# A nanobody against an Oligoflexales Hpt domain-containing protein

The surface covered by the nanobody on this Hpt domain-containing protein from Oligoflexales consisted of one face of a helix near the N-terminus and a strand at the C-terminus. Hydrophobic side chains lay between the two, with charged ones around the rim.

Target sequence: MLIEVDKELEDVFPVYIRNRQEDLMNLEISLERKDFDVLKQIGHKVAGNAAGYGLQDLGKFAKDLESSAADKKLDECQKLVVQMKDYIKGLELKFV

Starting nanobody sequence: QVQLVESGGGLVQAGGSLRLSCAASGSIENADQVGWYRQAPGKQRELVAAILYGGVKMYADSVKGRFTLSRDNAKNTVYLQMNSLKPEDTAVYYCNVRKGGEYWGQGTQVTVSS

Folding the sequences together gives this model.
């Protein structure tokens, strides 16, 4: 998926992506442990920052993850983490 | 401690193609960034294309659709396929790796004649 991103973010995007990849690893660990508090916390954080990086769909998945974790819906959390992982894996960025 | 060696630069007519290679002395897998910058005379160095941690690719707007970045982790090599070259692409192209530090190659000249 090609995403157009503000050129002013060019220098900081590598760190942003590194941090989201680390979040994905922590989300997978939290799913195994059924740690809904961590799933909710990461979901909240990513929902709050993703749109500012032009990643609106990632923010939507993260918001839904926060809600599903609050409701302790493990299967929904698992599906949303897969969606977040696939979204990031499929990213291609163009800075404008 | 990563040494980078670029190759594949040269003189080409507008509309032509070149493929740049950058061989790294160590693993480039899991680097924060691996890719290419360029610097034309009198201009600042600018990003051309990079692969970020986890495989996310970035391209400058001016090259998207014409340049393709790829990587061979087993050979610790990154490639830049440059198609539909324009005189504006004339520059020294530098390989760049960010992994625990920032590393640069010596650069390879690309010259696109009209």
């Amino acid at each position: 998926m090609l995403i157009e991103v503000d050129k002013e973010l060019e220098d900081v995007f590598p760190v942003y992506i590194r941090n989201r990849q680390e979040d994905l690893m922590n989300l997978e660990i939290s799913l195994e442990r059924k740690d809904f508090d961590v799933l909710k916390q990461i979901g909240h954080k990513v929902a709050g920052n993703a749109a500012g990086y032009g990643l609106q769909d990632l923010g939507k998945f993260a918001k839904d993850l926060e809600s599903s974790a609050a409701d302790k819906k493990l299967d929904e959390c698992q599906k949303l983490v897969v969606q977040m992982k696939d979204y990031i894996k499929g990213l291609e960025l163009k800075f404008v | 401690q990563v040494q980078l060696v670029e190759s594949g630069g040269g003189l080409v007519q507008a509309g032509g193609s070149l493929r740049l290679s950058c061989a790294a002395s160590g693993s480039i897998e899991n680097a924060d960034q691996v890719g290419w910058y360029r610097q034309a005379p009198g201009k600042q160095r600018e990003l051309v294309a990079a692969i970020l941690y986890g495989g996310v690719k970035m391209y400058a707007d001016s090259v998207k659709g014409r340049f393709t970045l790829s990587r061979d982790n087993a050979k610790n090599t990154v490639y830049l396929q440059m198609n539909s070259l324009k005189p504006e692409d004339t520059a020294v192209y530098y390989c760049n790796v960010r992994k625990g530090g920032e590393y640069w190659g010596q650069g390879t000249q690309v010259t696109v004649s009209s």

Structures and outcomes were all computed rather than measured, each effect coming from a comparison of modelled interfaces. Residues are numbered sequentially along each chain, not by an antibody scheme.

In the starting model, CDR2 supplied most of the interface. Binder L52 and Y53 lay against the target helix, V56 reached target I17, L91 and L93, and M58 rested on target L93 and F95. The backbones of binder K57 and Y59 paired with the target strand. Around them, binder D32, D61 and K64 formed salt bridges with target R18, K94 and E92, respectively. Each mutant was built on and compared with the parent sequence, meaning the best design up to that point.

## Contacts across the helix and strand

Mutant 1 combined Y53R and K57R in CDR2. Binder Y53 had rested against target R18 and Q21, with a backbone hydrogen bond to Q21, while K57 had paired with the backbone of target L93. The combination was predicted to be strongly deleterious. No reliable complex emerged, so new contacts could not be assigned. An arginine beside target R18 may have been repelled, but either substitution could have contributed.

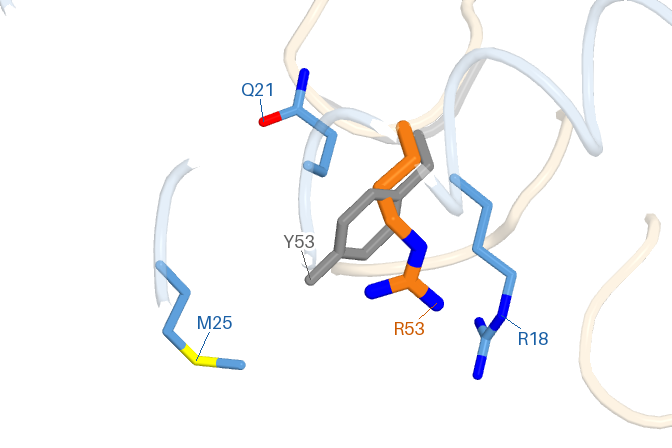
Y53R beside target R18, Q21 and M25, with the old side chain in gray, the new one in orange and target residues in blue. Dashes in these pictures mark polar contacts in a single prediction; the text follows the consensus of the predictions, so the two can differ.

Mutant 2 carried D32A in CDR1 and Y59F in CDR2. The aspartate had formed the salt bridge with target R18, and the tyrosine had bonded to target L93 through its backbone. Predicted affinity fell sharply, and the nanobody could not be placed with confidence. Alanine cannot form a salt bridge and phenylalanine lacks the tyrosine hydroxyl, but the effects of these losses were not separated.

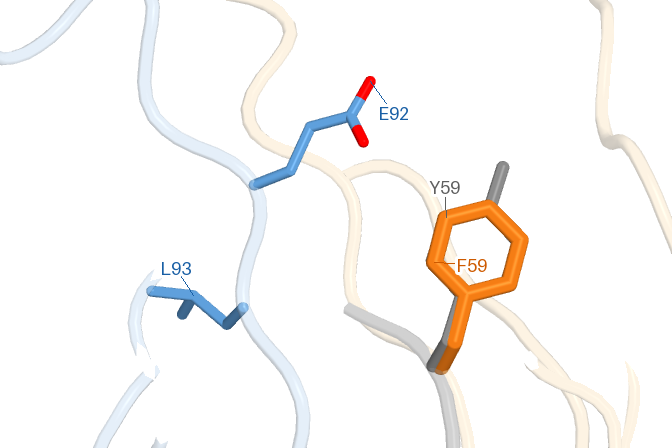
Y59F with target E92 and L93.

In mutant 3, Y53L and Y59S replaced the tyrosine lying on target R18 and Q21 and the one paired with target L93. Predicted affinity rose greatly, and this became the parent sequence. L53 preserved the helix contacts, while S59 kept the backbone bond to target L93 and added one to F95. Binder K57 also gained a backbone bond to target L91 and contact with E92. Smaller side chains may have let CDR2 settle further along the strand, although neither substitution could be credited alone.

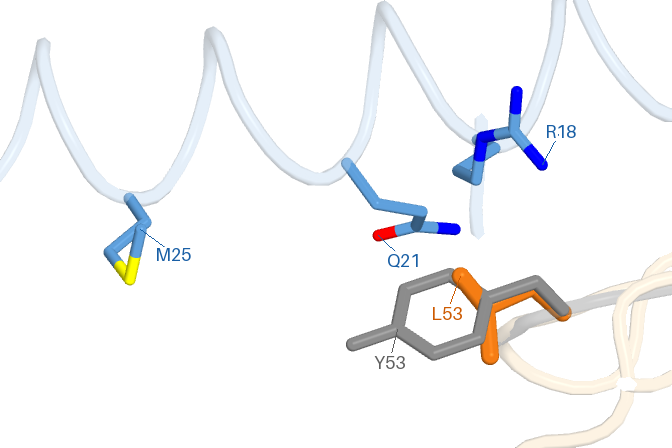
Y53L with target R18, Q21 and M25.

## Side chains facing target E92 and R18

Mutant 4 introduced K57W, at a lysine that lay against target E92 and paired with the backbones of L91 and L93. The substitution was predicted to be deleterious. Tryptophan retained all these contacts, so they did not explain the result. Removing a positive charge near E92 was one possible cost, and added bulk was another.

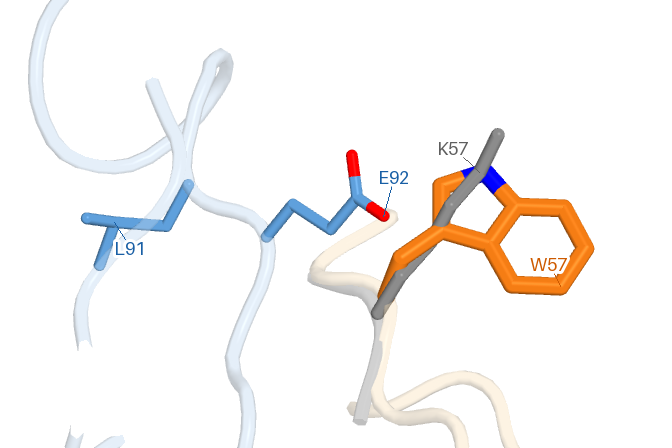
K57W next to target L91 and E92.

L53R, in mutant 5, exchanged the leucine on target R18 and Q21 for a longer, charged residue. Predicted affinity fell. The arginine touched the same residues and kept the backbone bond to Q21, which suggested that the penalty came from placing a positive charge beside target R18. That reading also fitted mutant 1.

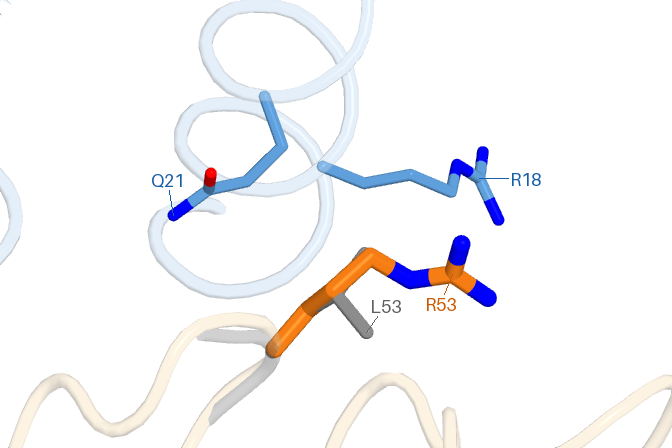
L53R alongside target R18 and Q21.

Mutant 6 paired D32L with S59V. Binder D32 had been the charge partner of target R18, and S59 had made backbone bonds to target L93 and F95. Together the substitutions were predicted to be neutral, and the parent sequence was retained. L32 lay against target P14, V15 and R18, while V59 touched E92 and kept only the L93 bond. Elsewhere, binder L53 lost its packing against target Q21, and R98 in CDR3 lost a salt bridge with target D11. New nonpolar contact may have offset the lost polar interactions.

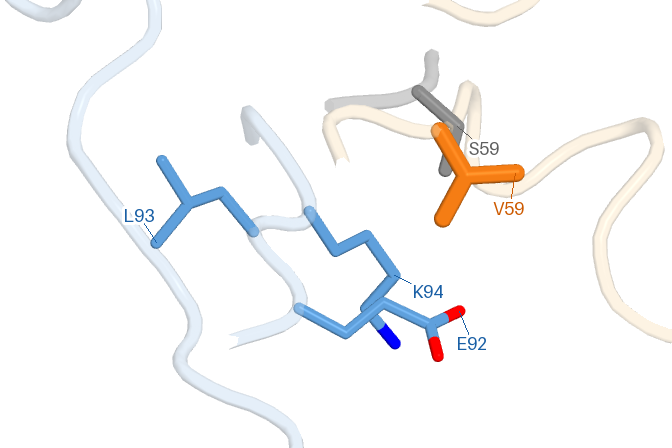
S59V near target E92, L93 and K94.

Mutant 7 contained S59I alone, at the serine whose backbone bonded to target L93 and F95. It was predicted to be beneficial and was carried forward. Isoleucine pressed against target E92 and held the L93 bond, although the F95 bond disappeared and binder L53 lost its contacts with target Q21. Beta-branched residues suit an extended backbone, and isoleucine can cover the nonpolar stem of a glutamate, which together may have outweighed those losses.

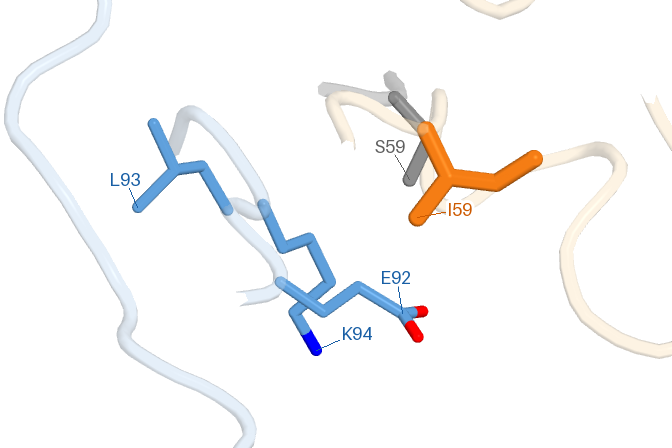
S59I beside target E92, L93 and K94.

Mutant 8 made K57R and I59T. Both original residues had touched target E92 and paired with L93, and K57 had also bonded to L91. Modelled affinity dropped. R57 retained only the L93 bond, T59 scarcely reached L93, and binder K64 lost its salt bridge to target E92, though L53 regained its backbone bond to target Q21. The strand pairing appeared to have loosened. Threonine is also beta-branched, so branching at position 59 seemed insufficient, at least alongside R57.

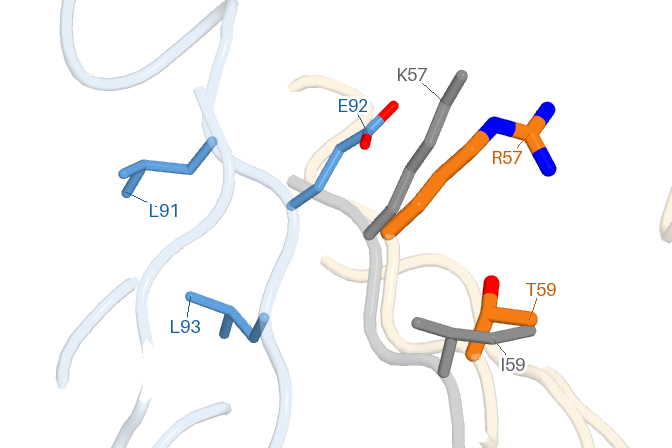
K57R and I59T with target L91, E92 and L93.

## The CDR2 turn and its flanks

Mutant 9 replaced adjacent glycines through G54L and G55P. G54 had only grazed target Q21 and K89, and G55 had been similarly marginal at K89 and L91. Predicted affinity rose, and both substitutions entered the parent sequence. L54 nestled among target I17, Q21, L24 and I88, and binder L53 again leaned on Q21. P55 made little contact, just brushing target I88 and K89. Leucine probably covered a mostly hydrophobic patch that glycine had left open, while proline may have stiffened the turn.

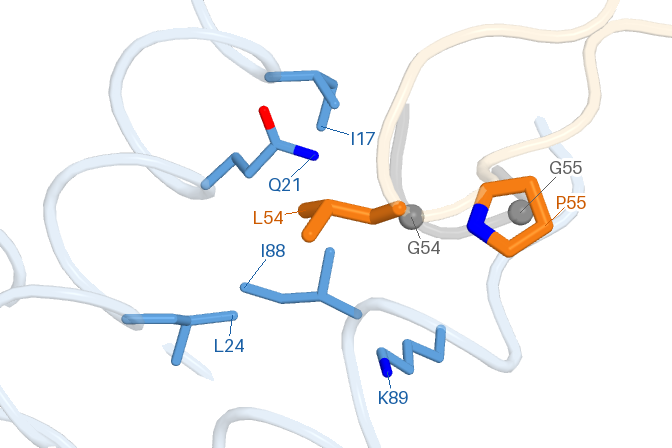
G54L and G55P among target I17, Q21, L24, I88 and K89.

In mutant 10, K57I and I59R moved the positive charge between two positions that both touched target E92 and paired with the strand. The exchange was predicted to be neutral and was not kept. I57 reproduced the lysine's contacts, and binder L52 gained contact with target F13. R59 held its backbone bond and formed a salt bridge with target E92, but binder K64 lost its own. The glutamate had apparently traded partners for little net gain.

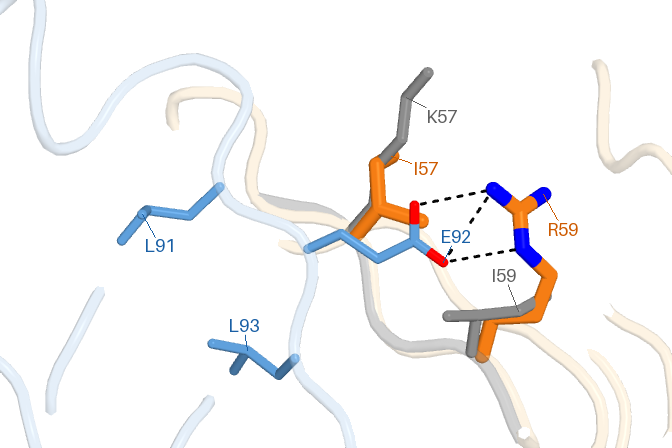
K57I and I59R alongside target L91, E92 and L93.

Mutant 11 combined L54S, at the leucine among target I17, Q21, L24 and I88, with M58L, at the methionine on target L93 and F95. A large fall in predicted affinity followed, with no dependable binding arrangement. Serine would be too small and polar to cover the patch, and a branched leucine might fit poorly where flexible methionine had lain. Their shares of the loss remained unknown.

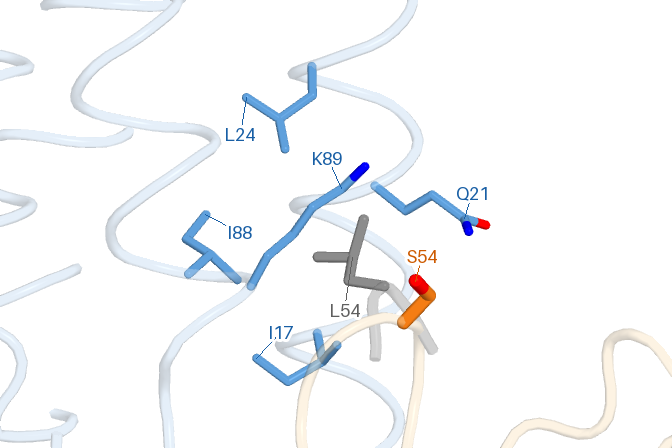
L54S laid onto the earlier design's pose, with target I17, Q21, L24, I88 and K89.

Mutant 12 carried L53T and, in CDR3, R98K. L53 had contacted target R18 and Q21, while R98 had held target D11 through a salt bridge and a hydrogen bond to its backbone. The pair was predicted to be highly deleterious. T53 touched only Q21, K98 hardly reached D11, and binder D32 no longer packed against target R18. Lysine preserved the charge but probably could not reproduce the reach and hydrogen-bonding geometry of arginine.

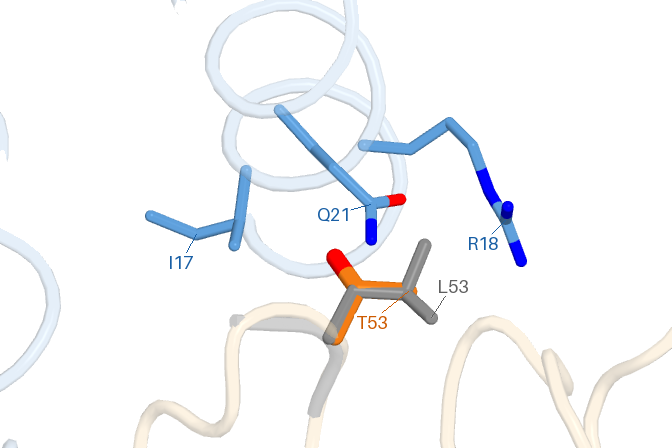
L53T near target I17, R18 and Q21.

L53Y and L54G restored starting residues in mutant 13, replacing the leucine on target R18 and Q21 and the leucine among I17, Q21, L24 and I88. Predicted affinity fell steeply. Y53 kept the same partners, but G54 only skimmed Q21. Binder V56 and K57 lost their contacts with target L91, and D32 its packing on R18, although P55 now met target K89. Uncovering the hydrophobic patch was a likely cause, and the retained proline did not compensate.

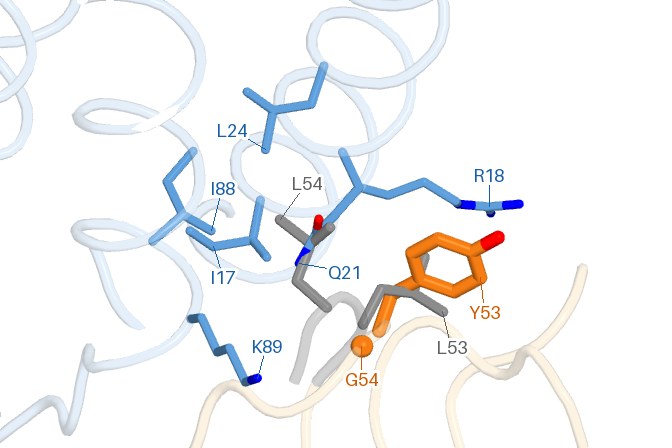
L54G and L53Y with target I17, R18, Q21, L24, I88 and K89.

Mutant 14 introduced D32E, at the aspartate paired with target R18, and L54R, at the leucine on the patch around target L24. These were predicted to be severely deleterious, and the binding orientation was left uncertain. Burying arginine among nonpolar residues would be costly, though the longer acid at position 32 could also have interfered.

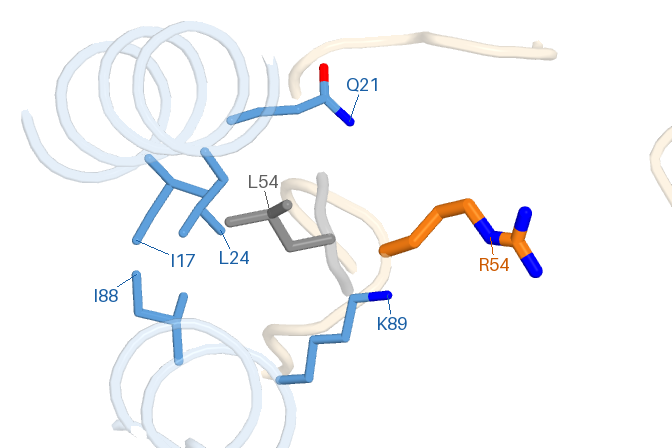
L54R superimposed on the earlier design's pose, with target I17, Q21, L24, I88 and K89.

Mutant 15 enlarged two hydrophobic residues with L54F and V56I. Both had touched target I17 and I88, with L54 also reaching Q21 and L24, and V56 reaching L91 and L93. Computed affinity declined greatly, and no trustworthy complex was obtained. The space between helix and strand may have been too tight for one or both larger side chains.

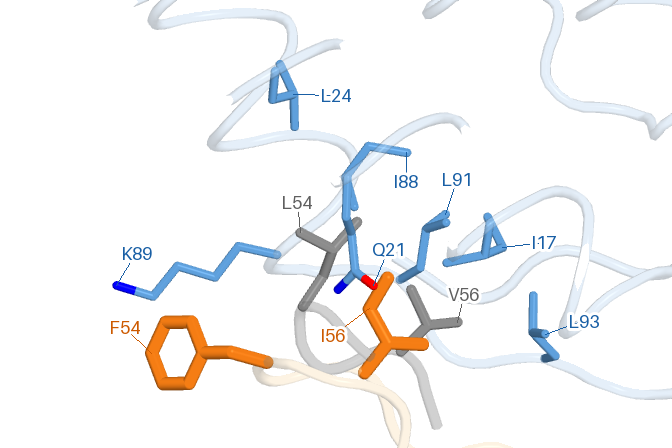
V56I and L54F among target I17, Q21, L24, I88, K89, L91 and L93.

## The helix face around target R18

Mutant 16 isolated L53T, at the leucine resting on target R18 and Q21. The prediction was deleterious. Threonine kept Q21 but lost R18, as did the packing of binder D32, despite a new backbone bond from binder N30 to that arginine. The shorter, more polar side chain probably covered the stem of R18 less well. The loss was smaller than in mutant 12, suggesting that R98K had carried its own cost.

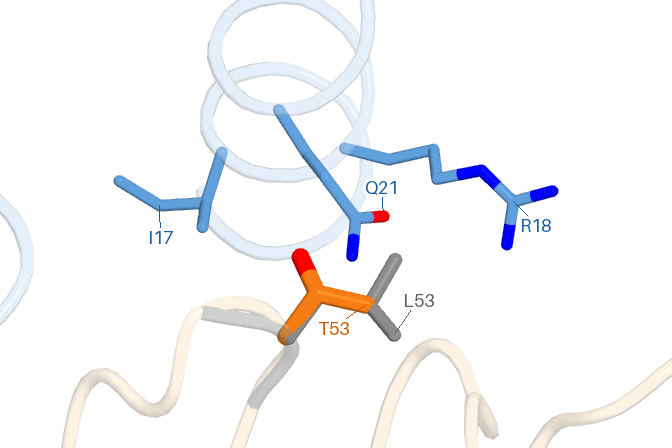
L53T with target I17, R18 and Q21.

Mutant 17 made D32F, where aspartate had both touched target R18 and formed a salt bridge with it. Predicted affinity was essentially unchanged, so the parent sequence stood. Phenylalanine spread over target P14, V15 and R18. Binder P55 gained a backbone bond to target G90 and M58 reached target P14, while R98 lost its salt bridge to D11. As with the mutant containing D32L, added packing seemed to balance lost charge pairing.

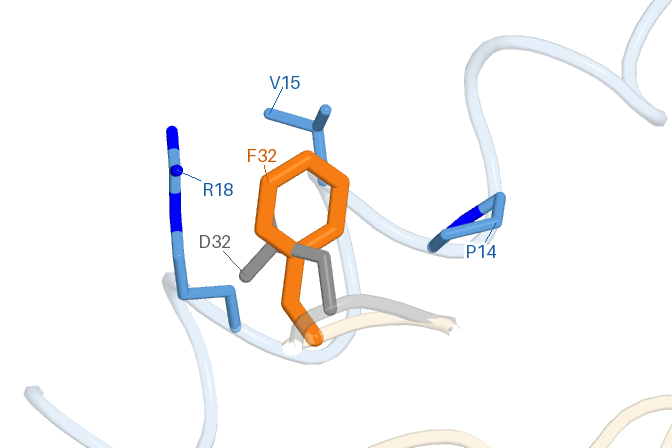
D32F beside target P14, V15 and R18.

## The whole interface

The best design was mutant 9, which carried Y53L, G54L, G55P and Y59I relative to the start. Its interface was modelled with confidence, and its predicted affinity was far higher than that of the starting nanobody.

Final sequence: QVQLVESGGGLVQAGGSLRLSCAASGSIENADQVGWYRQAPGKQRELVAAILLLPVKMIADSVKGRFTLSRDNAKNTVYLQMNSLKPEDTAVYYCNVRKGGEYWGQGTQVTVSS

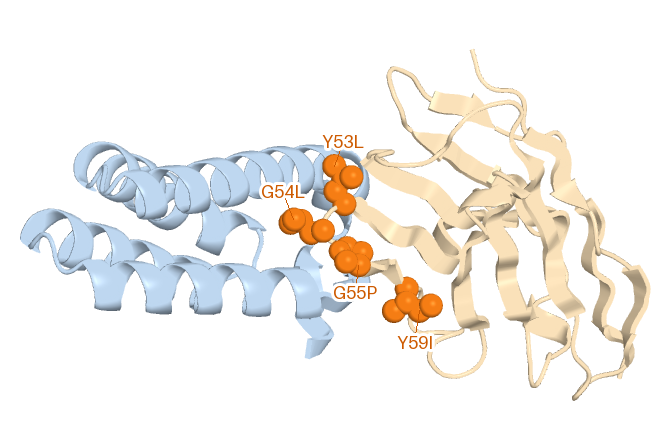
The final complex, with the target in pale blue, the binder in pale orange and side chains that differ from the start as orange spheres.

The predictions favored a hydrophobic CDR2 of moderate bulk. Binder L52 covered target P14 and I17, L53 lay on R18 and Q21, and L54 occupied the patch formed by I17, L24 and I88, with proline following it in the turn. V56 and M58 continued this surface onto the target strand. There, the predictions favored backbone pairing through binder positions 57 and 59, with isoleucine at 59 against target E92.

At the rim, the favored design matched charges: binder R98 with target D11, D61 with K94, K64 with E92, and D32 with R18. Position 32 also accepted phenylalanine, without predicted gain.

The predictions argued against arginine or threonine at binder position 53 and tryptophan at 57. With less certainty, because these came in paired substitutions, they also disfavored lysine at 98, arginine at 57, small or charged residues at 54, and extra bulk at 54 and 56 together.